Client: My target is a bacteriophage QLRG family DNA packaging protein from Pseudobacteroides cellulosolvens: MTNSEILSTVKLLLDISDTSQDAIINYYISALQRRIVNICCLSSFPTELSDLVVDIIVRKIQDDRIDGLDSVNMGDTNIKIKSSKDSKNIIGYLEENMSELQNFQYTEVI

The starting design is a 65-residue minibinder: SMIKKMIAKESPERQEAFYSFADLVRAGDAKKAVRANREIVRKSMFMRRKFIAVLRAEMERRANN

Folding the sequences together gives this model.
Amino acid sequence: MTNSEILSTVKLLLDISDTSQDAIINYYISALQRRIVNICCLSSFPTELSDLVVDIIVRKIQDDRIDGLDSVNMGDTNIKIKSSKDSKNIIGYLEENMSELQNFQYTEVI
Amino acid sequence: SMIKKMIAKESPERQEAFYSFADLVRAGDAKKAVRANREIVRKSMFMRRKFIAVLRAEMERRANN
């Protein structure tokens, strides 16, 4: 997938219809792709790892929402609570998938 | 074929969700597909990755036309 396709897929899975999150999502895409290429010692970002990039970004953003939501749902209320939760950064999510990357880097010897 | 085999190991509810998702995506209703499966997309890394693969395959199919 292209970066534009990754952005669109992330927005689709998160049900985002505006451009308010485009800057942060594009930052996540660039950071993950650069880190993956470096870790895997590849010349370019492989298409199959685009699915991993999408998954990580969706998880990161969902966890940010869910942490606030889990705290609120106890009272059966729909109030918006200011969340100061310091979420795991996007590279931390990638690190949870390092074994998957190791297997992939040796498959991409072409 | 391998995806079909891996999905066959899931619960009947998740199998139905996967095939319904795929049908909606091919019909051009990807937003509806995601909304119908919001909890699965949130809770299951395995199913979320299969949904991403369906979305990618559809984008590739449309780009080749």

What does the site look like?

Consultant: Binder helices 3 and 4 lie against a mostly helical surface. The target offers a hydrophobic patch around L12 and L13, along with acidic D15, D51, D55 and E100. All structures and binding effects here come from computation rather than measurement. Each design is built on the best so far, the reference, and compared with it.

Client: What does A53S do to the binder?

Consultant: A53, in helix 4, only grazes target D51. Predicted affinity is about the same, so the reference stays. Serine is just as peripheral, which probably leaves its hydroxyl little to do.

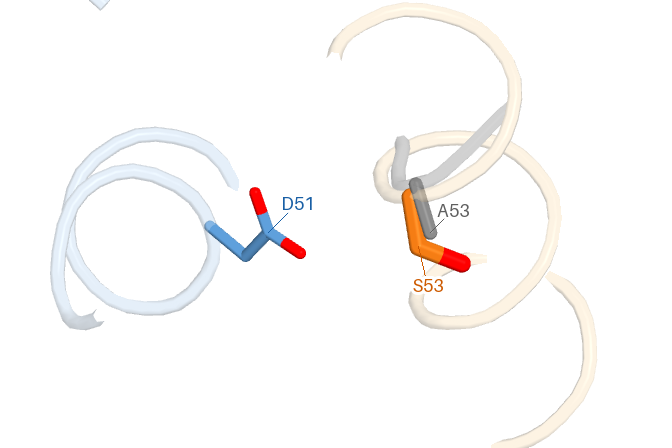
A53S beside target D51, with the old side chain gray, the new one orange and target residues blue. Dashes in these pictures mark polar contacts in a single prediction; only those that persist from model to model count as bonds in the text.

Client: And V34L?

Consultant: V34, in helix 3, rests against target L12 and L13. This design ranks lower. Leucine reaches both, but binder A30 loses its contact with L12, suggesting that the longer side chain nudges the helix away.

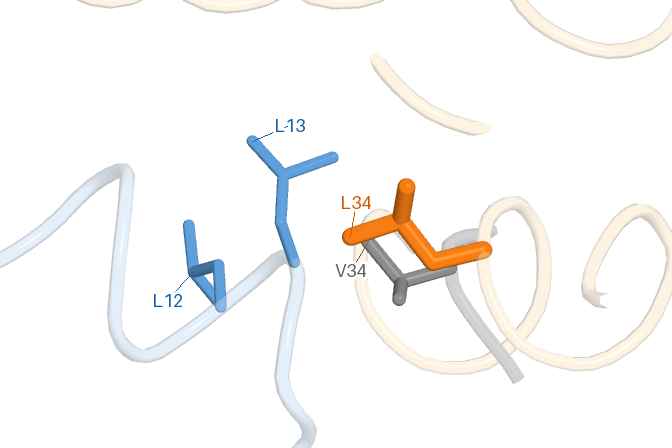
V34L with target L12 and L13.

Client: What about I52L?

Consultant: I52, in helix 4, nestles among target L13, D51, V54 and D55. The design is predicted to bind more weakly. Leucine misses D55, and binder L55 loses target T9. The isomers are the same size, so the fit likely depends on where the side chain branches.

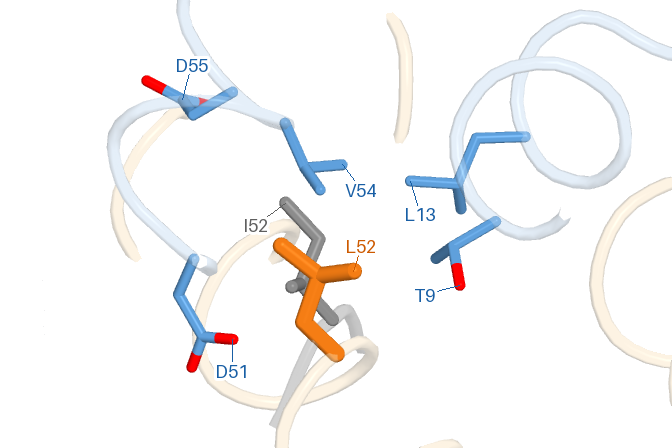
I52L among target T9, L13, D51, V54 and D55.

Client: How does A53Y with R56N fare?

Consultant: A53 brushes target D51, while R56, also in helix 4, lies against target M1 and forms a salt bridge with D51. Predicted affinity is lower. Tyrosine stays marginal, and asparagine keeps M1 but loses D51. The missing bridge is a plausible cause, though the mutations aren't separated.

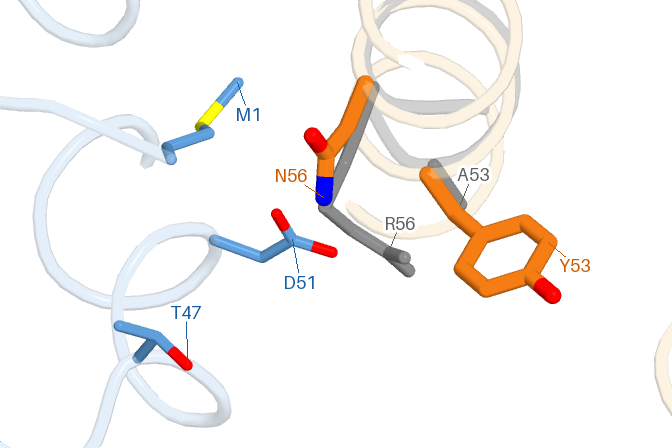
R56N and A53Y with target M1, T47 and D51.

Client: And A53M with L55K?

Consultant: A53 is at the edge near target D51, whereas L55, in helix 4, covers target T9, L12 and L13. The design ranks far lower. No reliable binding arrangement emerges, so I can only infer that a charge suits that hydrophobic patch poorly. Methionine may contribute too.

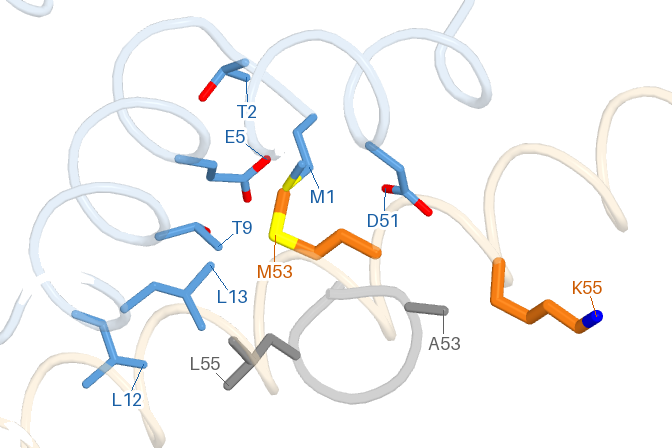
L55K and A53M overlaid on the reference pose, near target T9, L12, L13 and D51.

Client: What happens with R35Y?

Consultant: R35, in helix 3, forms a salt bridge with D15 in a target loop. The mutation is predicted to be tolerated, with no real gain, and isn't kept. Tyrosine finds no lasting contact, and binder A30 loses target L12. The bridge seems dispensable, perhaps because binder R38 also pairs with D15.

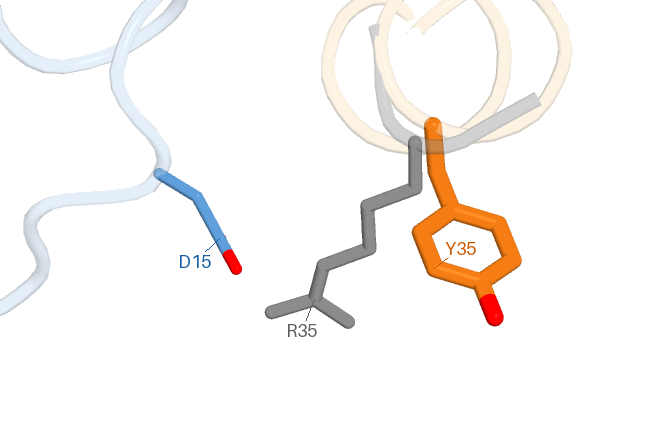
R35Y beside target D15.

Client: And M45K?

Consultant: M45, in helix 4, only skims target D55. Predicted affinity is higher, and this becomes the reference. Lysine hydrogen-bonds to target N97, although it sits near the positive target R59 and binder R49 loses its bridge to D55. The new bond and the acidic surroundings may outweigh those costs.

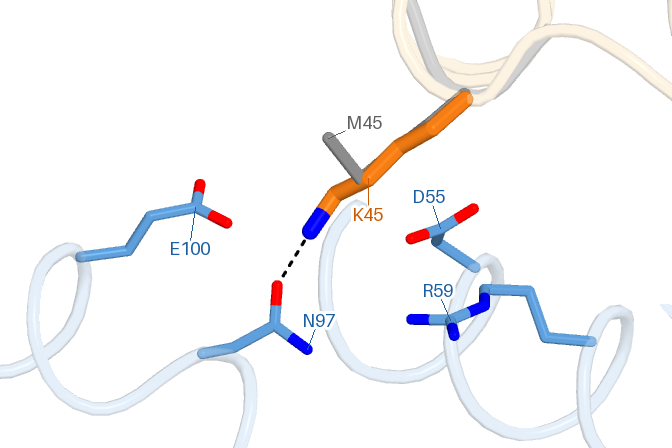
M45K with target D55, R59, N97 and E100.

Client: With K45 in place, what about V34F and R35M?

Consultant: V34 sits on target L12 and L13, and R35 pairs with target D15. This design is far inferior by the score, with no trustworthy pose. Since position 35 tolerates tyrosine and even leucine at 34 ranks lower, I suspect crowding by phenylalanine.

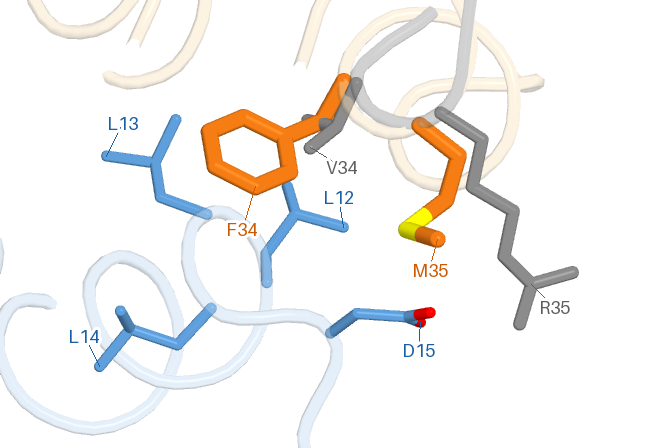
V34F and R35M overlaid on the reference pose, with target L12, L13, L14 and D15.

Client: How about R42K with L55F?

Consultant: In the reference, R42 of helix 3 touches target Q62 and I66, and L55 meets target T9, L12 and L13. The pair is predicted to be damaging. Lysine keeps only I66, phenylalanine retains leucine's partners, and binder R49 regains its bridge to target D55. Either losing Q62 or accommodating a bulky ring could be responsible.

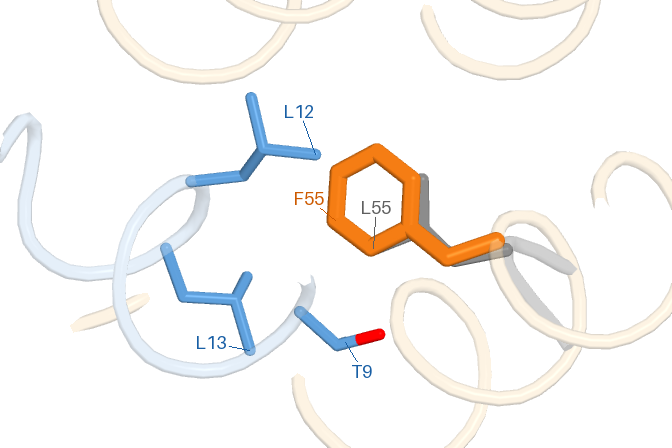
L55F against target T9, L12 and L13.

Client: And V41E with R49S?

Consultant: V41, in helix 3, lightly touches target L13 and Q62. R49, in helix 4, leans on target D55 and bridges to E100. Predicted affinity is far lower, and the binder's placement is uncertain. An acid near the hydrophobic patch and the removal of a positive partner for E100 could both cost something.

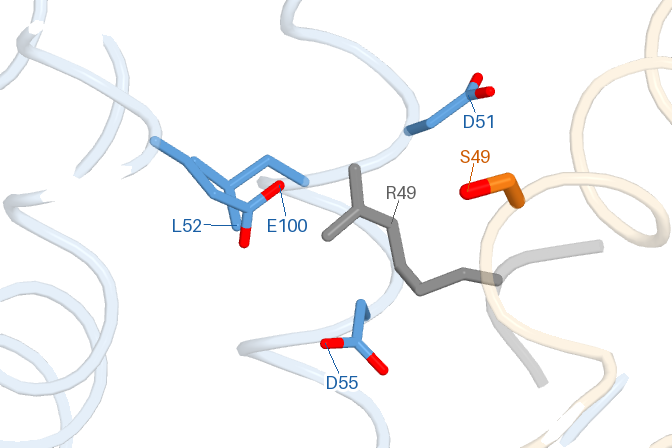
R49S overlaid on the reference pose, with target D51, L52, D55 and E100.

Client: What does R48D do?

Consultant: R48, in helix 4, bridges to target D55 and lies against V58, close to the target's like-charged R59. The design is predicted to bind far more weakly. There is no dependable pose to inspect, but aspartate probably turns attraction to D55 into repulsion and is too short to cover V58.

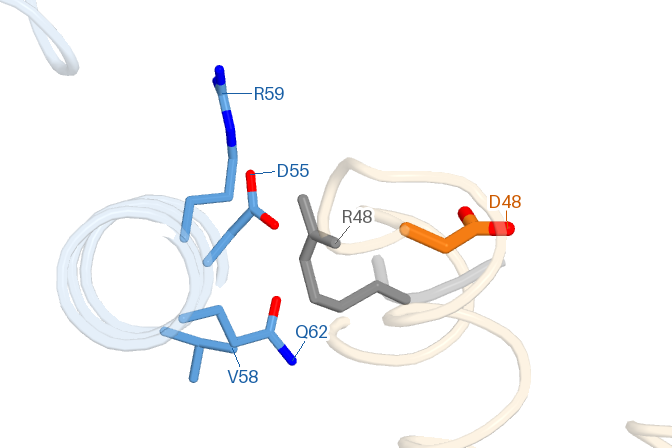
R48D overlaid on the reference pose, with target D55, V58, R59 and Q62.

Client: And R49L with R56F?

Consultant: R49 pairs with target E100, and R56 with target D51. This design ranks far lower and has no clear docking position. Hydrophobic side chains cannot replace salt bridges, which may explain it, although each mutation's share is unknown.

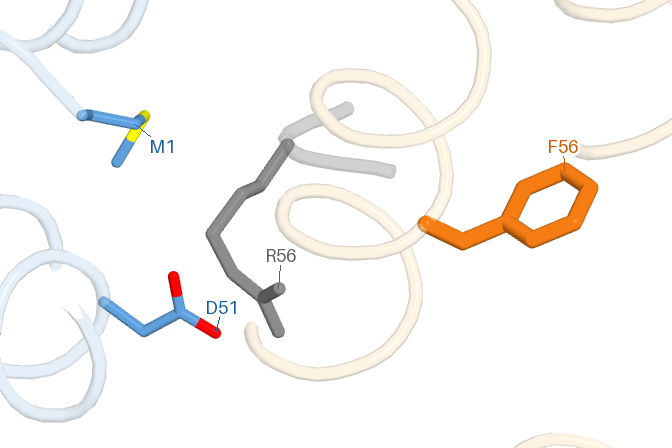
R56F overlaid on the reference pose, with target M1 and D51.

Client: What about K45Y with L55N?

Consultant: K45 hydrogen-bonds to target N97, and L55 covers the hydrophobic patch. The result is inferior by the score. Tyrosine has no stable partner, while asparagine merely grazes target T9 and L12. Both the lost bond and the thinner packing plausibly matter.

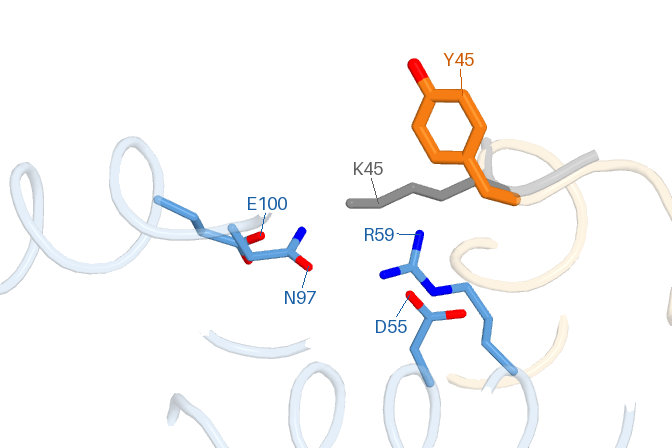
K45Y with target D55, R59, N97 and E100.

Client: And E10Q with V41I?

Consultant: E10, in a binder loop, makes no regular contact with the target, and V41 skims target L13 and Q62. The design is predicted to bind more tightly, so both mutations carry forward. Glutamine remains unengaged and isoleucine touches the same residues just as lightly, so the contacts don't explain the gain.

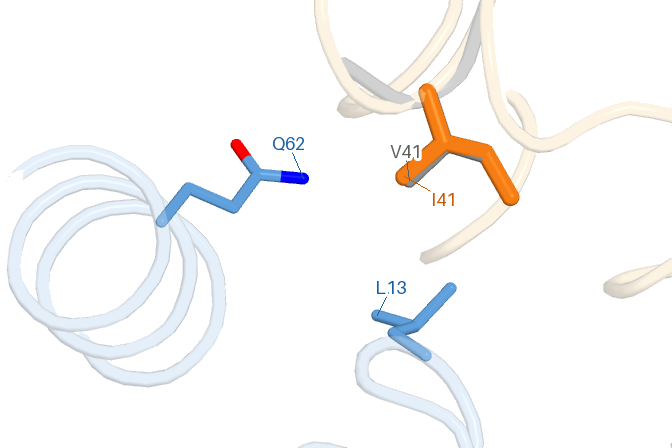
V41I near target L13 and Q62.

Client: How does K50M with M59L fare?

Consultant: Both are in helix 4, where K50 has no consistent target partner and M59 rests on target M1 and E5. This design ranks higher and becomes the reference. M50 has no partner either, and L59 keeps only E5. The contacts offer no clear reason, and neither mutation can be credited alone.

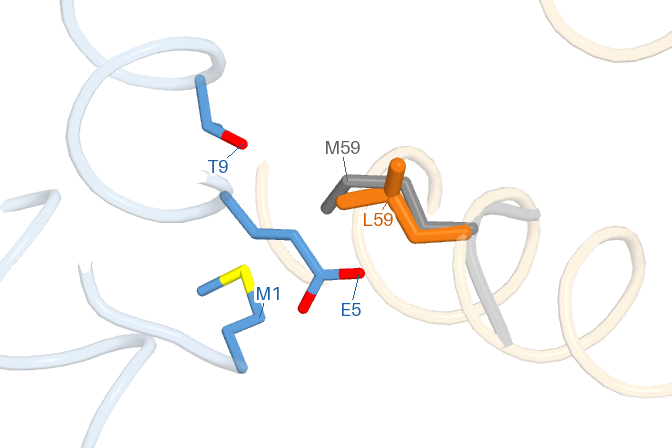
M59L with target M1, E5 and T9.

Client: And R35K with R49Q?

Consultant: R35 bridges to target D15, while R49 touches target D55 and pairs with E100. Predicted affinity is far lower. Both replacements hardly reach those partners, and the bridges disappear. Given the tolerance for R35Y, R49Q is the likelier cause, though it isn't tested alone.

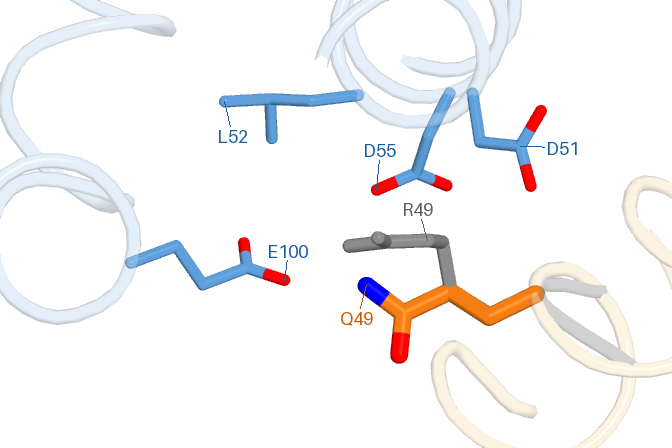
R49Q with target D51, L52, D55 and E100.

Client: Which design is best overall?

Consultant: The one carrying E10Q, V41I, M45K, K50M and M59L: SMIKKMIAKQSPERQEAFYSFADLVRAGDAKKAVRANREIIRKSKFMRRMFIAVLRAELERRANN

It ranks far higher than the start. Its interface is confidently predicted, and there binder K45 bridges to target D55 as well as bonding to N97.

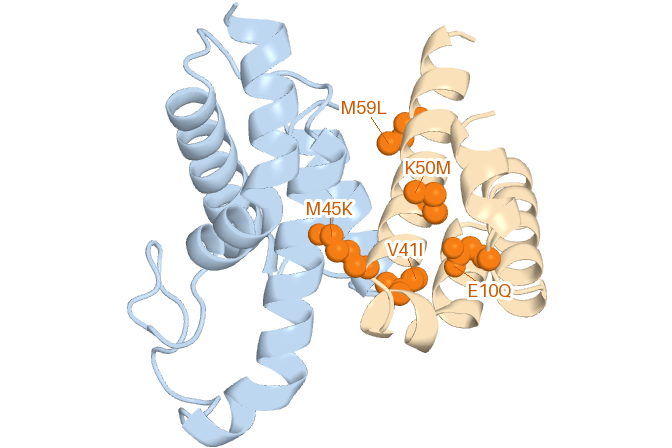
The final complex, with the target pale blue, the binder pale orange and mutated side chains as orange spheres.

Client: So what does this target want from a binder?

Consultant: The predictions favor closely fitted aliphatic side chains over the target's L12 and L13 patch: valine at binder position 34, isoleucine at 52 and leucine at 55. Alongside, they favor long, positive side chains, with binder K45 and R48 facing target D55, R49 facing E100, and R56 facing D51. Binder R35 appears replaceable with R38 still present near target D15. The evidence is most direct at 34, 35, 45, 48 and 52, since 49, 55 and 56 change only in paired mutations.

They disfavor extra bulk at 34, altered branching at 52 and an acid at 48. More tentatively, they argue against polar residues at 55 and against giving up the arginines at 49 and 56.